Substitutions in a nanobody against a DUF59 domain-containing protein

The starting design is a 119-residue nanobody (VHH) modelled against a DUF59 domain-containing protein from Bacteroidota. All structures and outcomes here come from computation, not from experiment. Residues are numbered sequentially along each chain, not by an antibody scheme.

Target: MIEPKSDIEKDILLALQQVFDPEIPVNIYELGLIYGLEVDKANNVLVTMTLTSPNCPAADQLVEDVKSAVEDVPKVADVDIKIVFEPEWSMKMMSEAALLELGML

Starting design: QVKLQESGGGLVQPGESLTLSCAVSVRSFRVLPLGWYRQAPGKQREMVASINTVGRTKYLDSVKGRFTVSRDNTKNTVKLQMNSLKPEDTAIYYCNALLPSDDDLSSYWGQGTQVTVSS

Co-folded model of the target and the binder:
Amino acid sequence: MIEPKSDIEKDILLALQQVFDPEIPVNIYELGLIYGLEVDKANNVLVTMTLTSPNCPAADQLVEDVKSAVEDVPKVADVDIKIVFEPEWSMKMMSEAALLELGML
Amino acid sequence: QVKLQESGGGLVQPGESLTLSCAVSVRSFRVLPLGWYRQAPGKQREMVASINTVGRTKYLDSVKGRFTVSRDNTKNTVKLQMNSLKPEDTAIYYCNALLPSDDDLSSYWGQGTQVTVSS
Repeated sequence: MIEPKSDIEKDILLALQQVFDPEIPVNIYELGLIYGLEVDKANNVLVTMTLTSPNCPAADQLVEDVKSAVEDVPKVADVDIKIVFEPEWSMKMMSEAALLELGML
Repeated sequence: QVKLQESGGGLVQPGESLTLSCAVSVRSFRVLPLGWYRQAPGKQREMVASINTVGRTKYLDSVKGRFTVSRDNTKNTVKLQMNSLKPEDTAIYYCNALLPSDDDLSSYWGQGTQVTVSS
């Protein structure tokens, strides 16, 4: 799980916790989909994230939901979302909170 | 590996109720996280209700207080009681199960059942 280094990063990570996976009823932060967060001096944001499956048919909508959630954070300028598949997502990336939400802990 | 079959859909008037049921078949008995999703034409599939392995539930905000999800592990079924139905609840409703296997978490879907609330 990535940890915030600044107030704006904290606000971005809180916004990401409002975005849910289209097939798993857990927010994408607790699900472990967020691999990286970069904020430059002009508050341009790059979110590096994955999907639980590379064949997810709702991937484009999830990307739009992430972009919109981060754009709504005060002081955020441009937002870019980068989808990667390395490392491959697995259940080991889920937080204890996510596992508890599913009753798998 | 998991098979799901929904039933109970139909055409109703606003304010009426429906109960959806989903039969869950797995090779060996397992208590899985289950849920109900819906998709209207031209819209994205959305989570309506979920129920975890110990019975804790979550709901879409627009259905809270009107819909109730429940499970019966002895019959291996999950149900969605839909009260005070509105035209915006019109959709195909899908049952969902999550199956953990090793390091993977797979999502399984039924074929769906149509719910239509007349306007």

The binder's CDR3 lies across the target's Ile24, Trp89, Met91 and Met104, while CDR2 meets target Pro25 and the stretch from Glu101 to Gly103. Binder Lys58 and Asp103 form salt bridges with target Glu101 and Lys92, respectively, and framework residues reach target Glu23 and Gln61. Every substitution is in the binder, and each mutant is compared with the parent, the best design so far.

1. Problem: Binder Asn52 hydrogen-bonds to the target's Glu101 backbone and touches its Leu102 and Gly103. In CDR3, Leu98 contacts target Ile24 and Leu102, and Ser107 contacts target Glu23. After N52I/L98F/S107A, how well does this binder bind? Solution: Probably far less well than before, so the parent stays. No reliable placement on the target emerges, and no single substitution can be blamed.

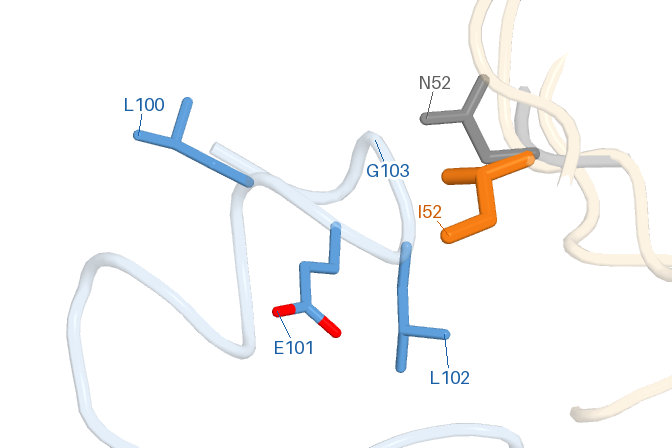
N52I, overlaid on the parent's pose near target Leu100 to Gly103, with the old side chain gray, the new one orange and target residues blue. Only one of the repeated predictions is pictured each time, with dashes for its possible hydrogen bonds; the text goes by what most predictions agree on, which may be fewer bonds.

2. Problem: Asp102, in the binder's CDR3, only grazes target Met91. Might the D102W mutant be expected to bind more poorly? Solution: Yes, poorer binding is expected, and it is dropped. The large tryptophan ring likewise only grazes Met91, so the contacts leave the loss unexplained.

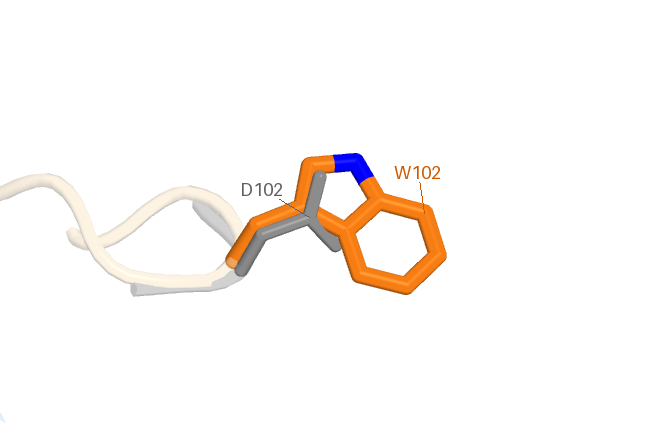
D102W, with no target residue close enough to be drawn.

3. Problem: Binder Ser107 rests against target Glu23. Is the design predicted to be a worse binder than the parent after S107A? Solution: No, it is predicted to bind better and becomes the parent. Alanine keeps the contact, and binder Trp109 gains a hydrogen bond to Glu23. Removing the hydroxyl may let the glutamate settle against the tryptophan's ring NH.

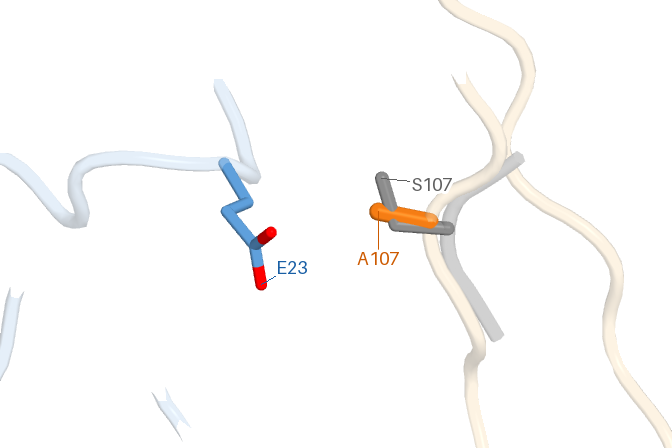
S107A beside target Glu23.

4. Problem: Asp104, in the binder's CDR3, brushes target Trp89 and Met91. Should the D104L mutant bind less or more avidly than the parent? Solution: About equally avidly, by prediction, so the parent stays. Leucine is just as peripheral, which probably explains why trading a charge for a hydrophobic group matters little.

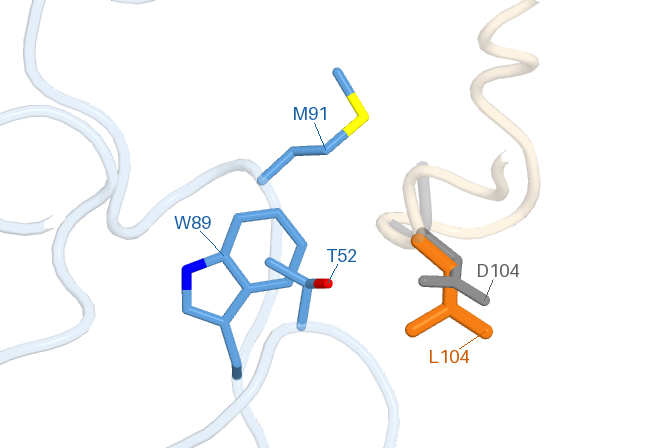
D104L with target Thr52, Trp89 and Met91.

5. Problem: Binder Asn52 meets target Glu101 to Gly103, Leu98 meets target Ile24 and Leu102, and Pro100 lies against target Met91 and Met104. Is the interaction likely to be reinforced by N52G/L98I/P100D? Solution: No, it is likely to be severely undermined, and the mutant is discarded. The model finds no dependable pose. A carboxylate between methionines could be costly, but that substitution is not isolated.

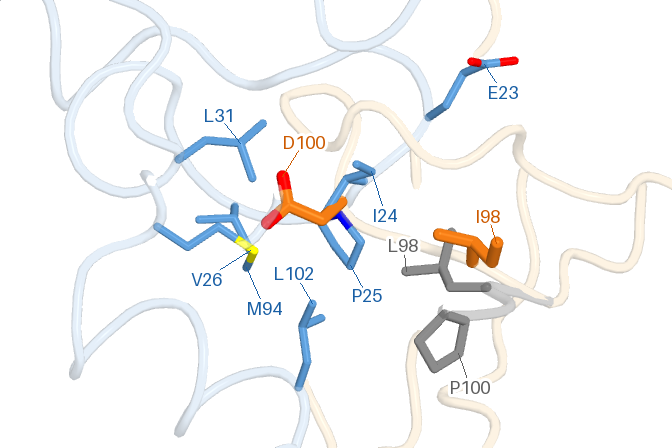
L98I/P100D, overlaid on the parent's pose, with target residues including Ile24, Met94 and Leu102.

6. Problem: Binder Asn52 and Leu98 both touch target Leu102, while binder Asp103 forms a backbone hydrogen bond with target Met91 and a salt bridge with Lys92. After N52H/L98Q/D103Y, how well does this binder bind? Solution: Probably less well, and the parent stands. The binder takes a different pose, with His52 on target Phe20, Gln98 hydrogen-bonded to target Gln18, and Tyr103 at target Asp7 and Asp11. Losing a salt bridge and a hydrophobic side chain together may destabilize the original arrangement.

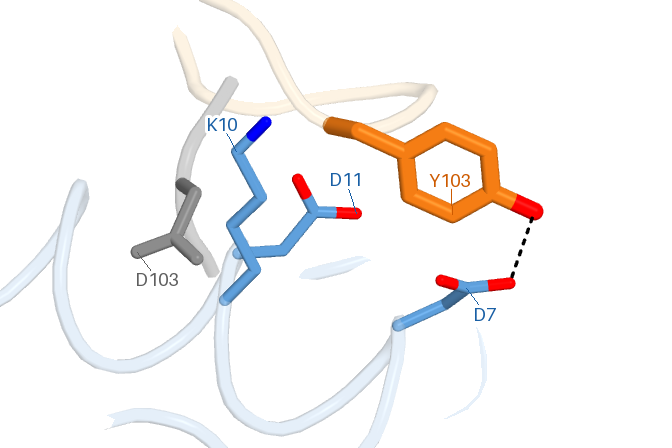
D103Y, with the old binder overlaid on the new pose, near target Asp7, Lys10 and Asp11.

7. Problem: Thr53, in the binder's CDR2, lies against target Gly103 and hydrogen-bonds to the backbones of target Leu102 and Gly103. Might T53R be expected to weaken binding? Solution: Yes, much poorer binding is expected, so it is dropped. Arginine keeps only the bond to Gly103. Binder Leu98 loses target Leu102, although binder Pro33 gains target Met104. A long, charged side chain probably fits badly where threonine sits so close to the backbone.

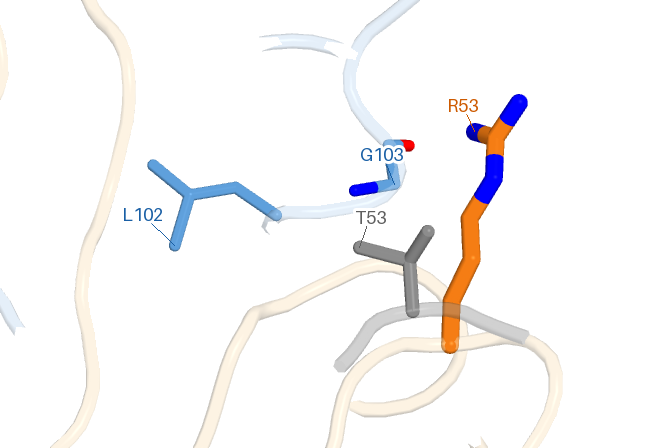
T53R beside target Leu102 and Gly103.

8. Problem: Binder Ser50 in CDR2 touches target Pro25, Thr53 holds the target backbone at Leu102 and Gly103, and Asn96 in CDR3 grazes target Glu23. Is the design predicted to be a worse binder after S50M/T53L/N96Y? Solution: Yes, far worse by prediction, and the parent remains. Met50 and Tyr96 both touch Pro25, and Tyr96 bonds to the Glu23 backbone in place of binder Tyr37. However, Leu53 has no lasting contact, binder Gln44 loses its packing against target Gln61, and binder Pro100 leaves target Met104. The added bulk may shift the binder.

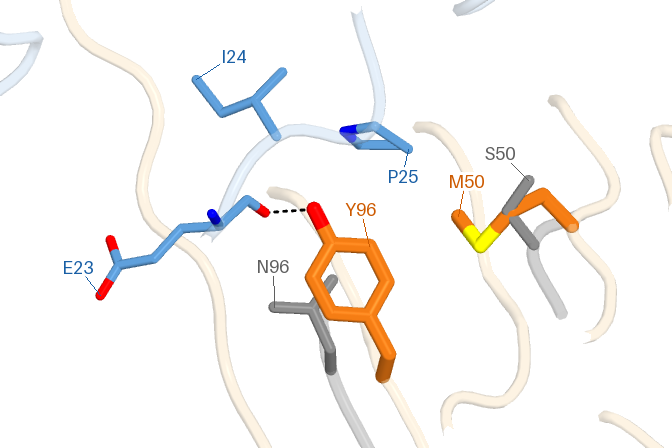
N96Y/S50M with target Glu23, Ile24 and Pro25.

9. Problem: Binder Pro100 nestles against target Met91 and Met104. Should the P100A mutant bind less or more avidly than the parent? Solution: About equally avidly in the model, so it is not adopted. Alanine retains Met91 and gives up Met104, which binder Pro33 now touches. A small nonpolar side chain appears sufficient here.

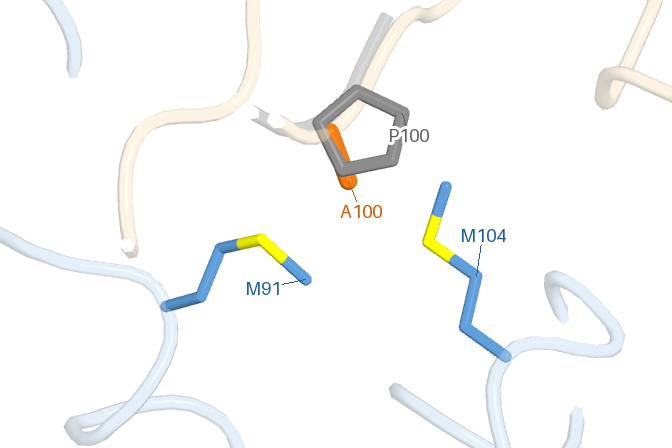
P100A with target Met91 and Met104.

10. Problem: Binder Thr53 hydrogen-bonds to the target backbone at Leu102 and Gly103. Is the interaction likely to be reinforced by T53I? Solution: No, it is likely undermined, and threonine stays. Isoleucine, which is similarly branched, preserves the backbone bond to Leu102 and the packing on Gly103, but loses the hydrogen bond to Gly103. This suggests that the hydroxyl contributes as well as the shape.

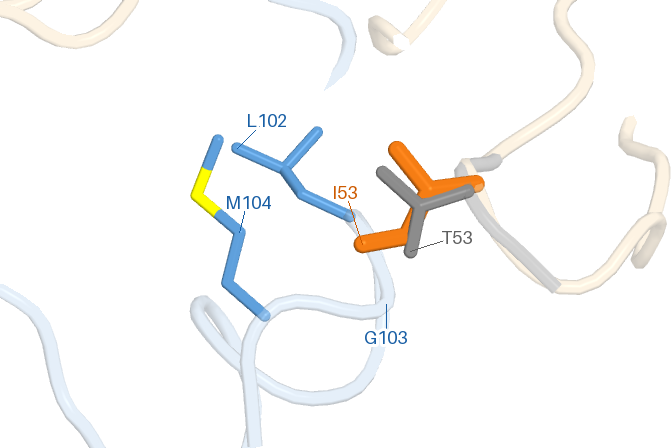
T53I with target Leu102, Gly103 and Met104.

11. Problem: Binder Ser50 touches target Pro25, Thr53 meets target Leu102 and Gly103, and Leu105 in CDR3 contacts target Ile24, Trp89, Met91 and Met104. After S50D/T53S/L105I, how well does this binder bind? Solution: Probably far less well, so the parent is kept. Asp50 and Ile105 retain their partners, but Ser53 keeps only the Gly103 hydrogen bond. Binder Leu98 loses target Leu102, while binder Pro33 gains target Met104. Looser CDR2 packing or an acid against Pro25 could be responsible.

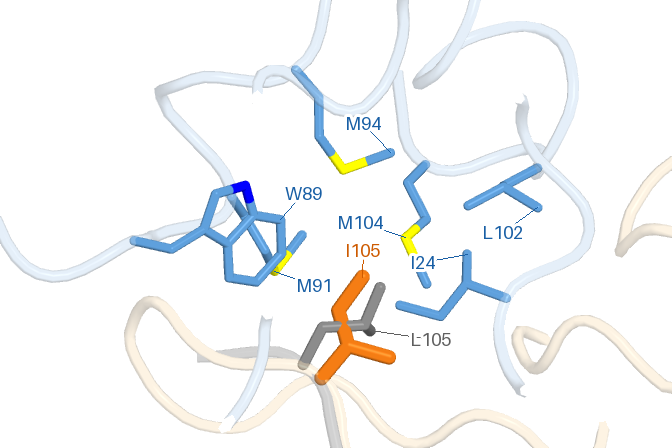
L105I with target residues including Ile24, Trp89, Met91 and Met104.

12. Problem: Binder Thr53 lies on target Gly103, Arg56 in CDR2 has no persistent partner, and Pro100 touches target Met91 and Met104. Might the T53A/R56K/P100G mutant be expected to bind more poorly? Solution: Yes, much poorer binding is expected, and it is set aside. No trustworthy pose is found. Trimming two contacting side chains and making CDR3 more flexible may together be too much.

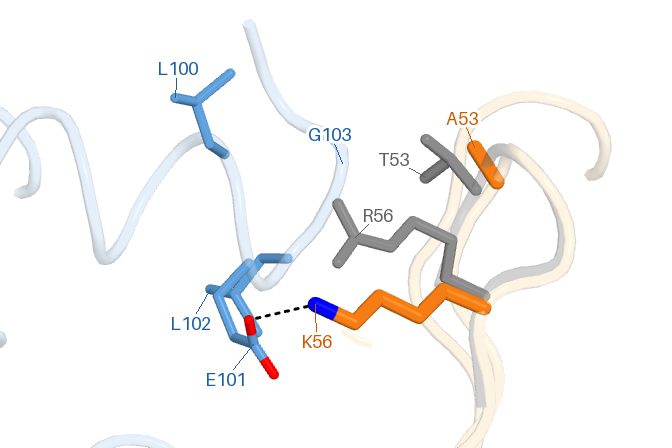
T53A/R56K with target Leu100 to Gly103.

13. Problem: Binder Asn52 and Thr53 hydrogen-bond along the target backbone from Glu101 to Gly103, and binder Asp102 skims target Met91. Is the design predicted to be a worse binder after N52R/T53A/D102R? Solution: Yes, it is predicted to bind far worse, and the parent stays. In an altered pose, Arg52 grazes target Gln18, Ala53 has no steady partner, and the Arg102 backbone bonds to target Asp11. Changing both CDR2 residues plausibly releases the original site.

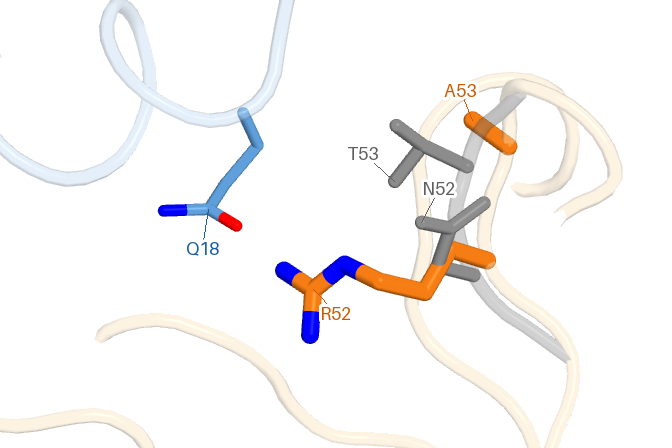
N52R/T53A, with the old binder overlaid on the new pose, near target Gln18.

14. Problem: Binder Pro33 in CDR1 touches target Leu102, Leu98 touches target Ile24 and Leu102, and Asp104 brushes target Trp89 and Met91. Should the P33V/L98V/D104L mutant bind less or more avidly than the parent? Solution: More avidly, by prediction, and it becomes the parent, with Ala107 retained. Val33 spans Pro25 and Leu102, Val98 keeps only Ile24, and Leu104 remains peripheral. Binder Asn96 takes over Tyr37's hydrogen bond to the target's Glu23 backbone. Binder Asn52 loses target Gly103, and Thr53 loses its backbone bond to Leu102. Since D104L alone changes little, the valines may fit this hydrophobic surface better, though neither is tested alone.

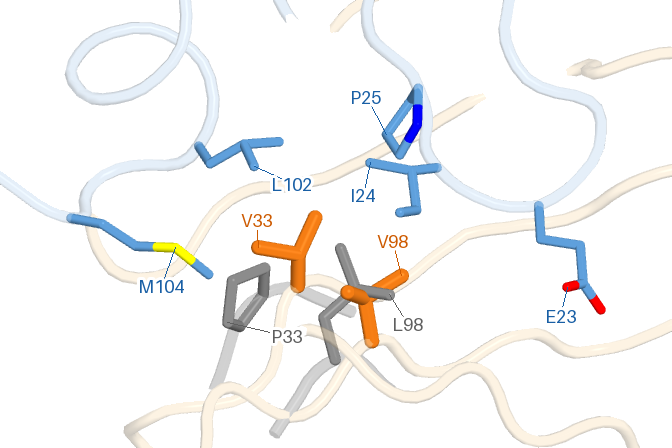
L98V/P33V with target Glu23, Ile24, Pro25, Leu102 and Met104.

15. Problem: In this parent, binder Pro100 still contacts target Met91 and Met104. Is the interaction likely to be reinforced by P100V? Solution: No, it is likely to be greatly undermined, so proline stays. Valine touches only Met91, and binder Leu32 picks up Met104. Binder Asp103 loses its backbone bond to Met91, Ser50 leaves target Pro25, and Asn52 trades target Leu102 for Gly103. Alanine also gives up Met104 yet is tolerated in the earlier parent, so valine's branching may be distorting the loop.

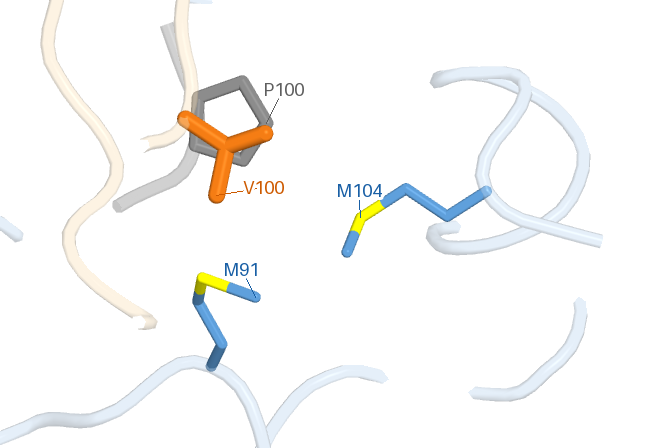
P100V with target Met91 and Met104.

16. Problem: Binder Asn52 hydrogen-bonds to the target's Glu101 backbone and touches its Leu102. After N52D, how well does this binder bind? Solution: Probably far less well, and the substitution is rejected. Aspartate keeps the Leu102 contact but loses the hydrogen bond, while binder Arg56 gains one to the target's Leu100 backbone. The likely cost is a negative charge near Glu101 and its backbone carbonyl.

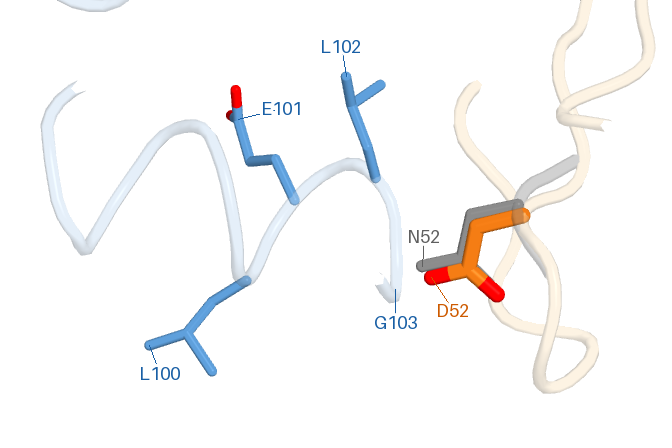
N52D with target Leu100 to Gly103.

17. Problem: Binder Ser50 touches target Pro25, Leu105 lies among target Ile24, Trp89, Met91 and Met104, and Ala107 touches target Glu23. Might the S50Y/L105F/A107K mutant be expected to bind more poorly? Solution: Yes, poorer binding is expected, and the parent stands. Yet contacts multiply: Tyr50 adds a hydrogen bond to target Glu101, Phe105 adds target Met94 and Leu102, and Lys107 reaches target Ile24 and Thr52. Binder Leu104 also settles on Trp89. These gains do not explain the result, though crowding is possible.

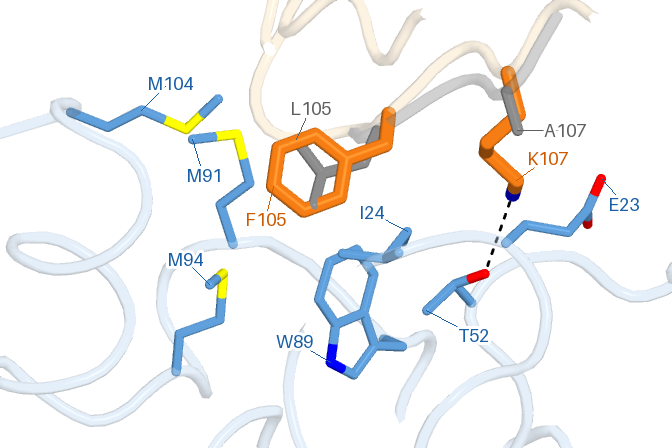
L105F/A107K with target residues including Glu23, Ile24, Thr52, Trp89 and Met94.

18. Problem: Binder Thr53 hydrogen-bonds to target Gly103, Pro100 contacts target Met91 and Met104, and Leu105 contacts both methionines plus target Ile24 and Trp89. Is the design predicted to be a worse binder after T53I/P100I/L105V? Solution: Yes, far worse by prediction, so it is discarded. Ile53 loses the hydrogen bond, Ile100 keeps both methionines, and Val105 reaches only Trp89. Binder Leu32 and Asp103 gain packing on Met104 and Met91, respectively, but Ser50 leaves target Pro25. T53I is unfavorable alone in the earlier parent, and an underfilled hydrophobic patch may add to the loss.

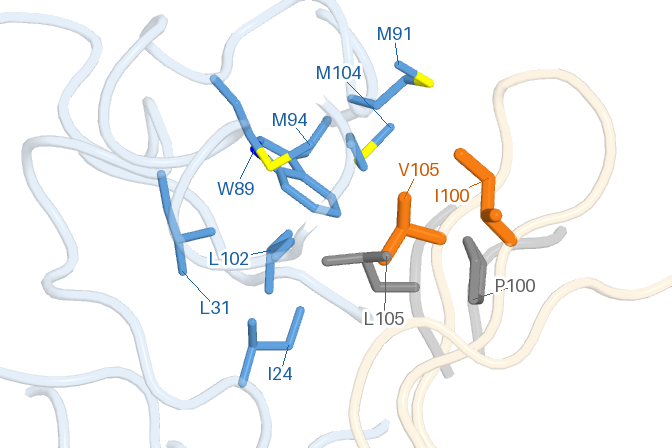
L105V/P100I with target residues including Ile24, Trp89, Met91 and Met104.

19. Problem: Binder Asn52 bonds to the target's Glu101 backbone and rests on its Leu102. Should the N52S mutant bind less or more avidly than the parent? Solution: About equally avidly in the model, so asparagine is retained. Serine keeps Leu102 and loses the Glu101 bond, while binder Thr53 gains hydrogen bonding to the Leu102 backbone, perhaps in compensation. Since aspartate loses the same bond and fares far worse, charge seems to matter more than that bond.

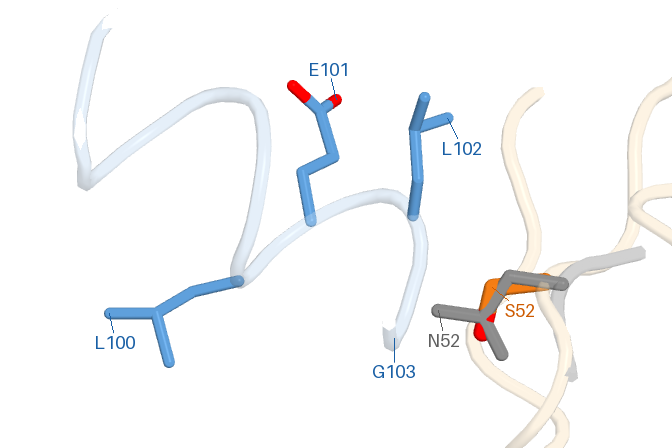
N52S with target Leu100 to Gly103.

The best design overall is mutant 14, which carries P33V/L98V/D104L/S107A. It is predicted to bind far better than the starting design, and its interface is modelled with confidence.

Final design: QVKLQESGGGLVQPGESLTLSCAVSVRSFRVLVLGWYRQAPGKQREMVASINTVGRTKYLDSVKGRFTVSRDNTKNTVKLQMNSLKPEDTAIYYCNAVLPSDDLLSAYWGQGTQVTVSS

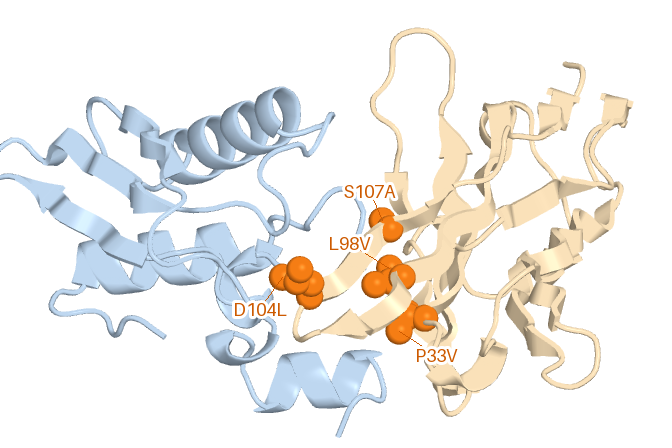
The whole final complex, with the target pale blue, the binder pale orange and side chains that differ from the start as orange spheres.

Against this target, the predictions favor compact nonpolar side chains on the hydrophobic surface. Binder Val33 covers target Pro25 and Leu102, Val98 meets target Ile24, and Leu105 spans target Ile24, Trp89, Met91 and Met104. Binder position 100 suits proline or, in the earlier parent, alanine. Alanine at binder position 107 appears to help Trp109 hydrogen-bond to target Glu23, while binder position 104 accepts either aspartate or leucine.

Along the target backbone from Glu101 to Gly103, the predictions favor a small, neutral polar residue at binder position 52, asparagine or serine, and threonine at 53. The best design also keeps the salt bridges from binder Lys58 to target Glu101 and from binder Asp103 to target Lys92, though neither is tested alone. The predictions disfavor aspartate at binder position 52, arginine or isoleucine at 53, valine at 100 and tryptophan at 102, and they do not reward bulkier side chains simply for touching more of the target.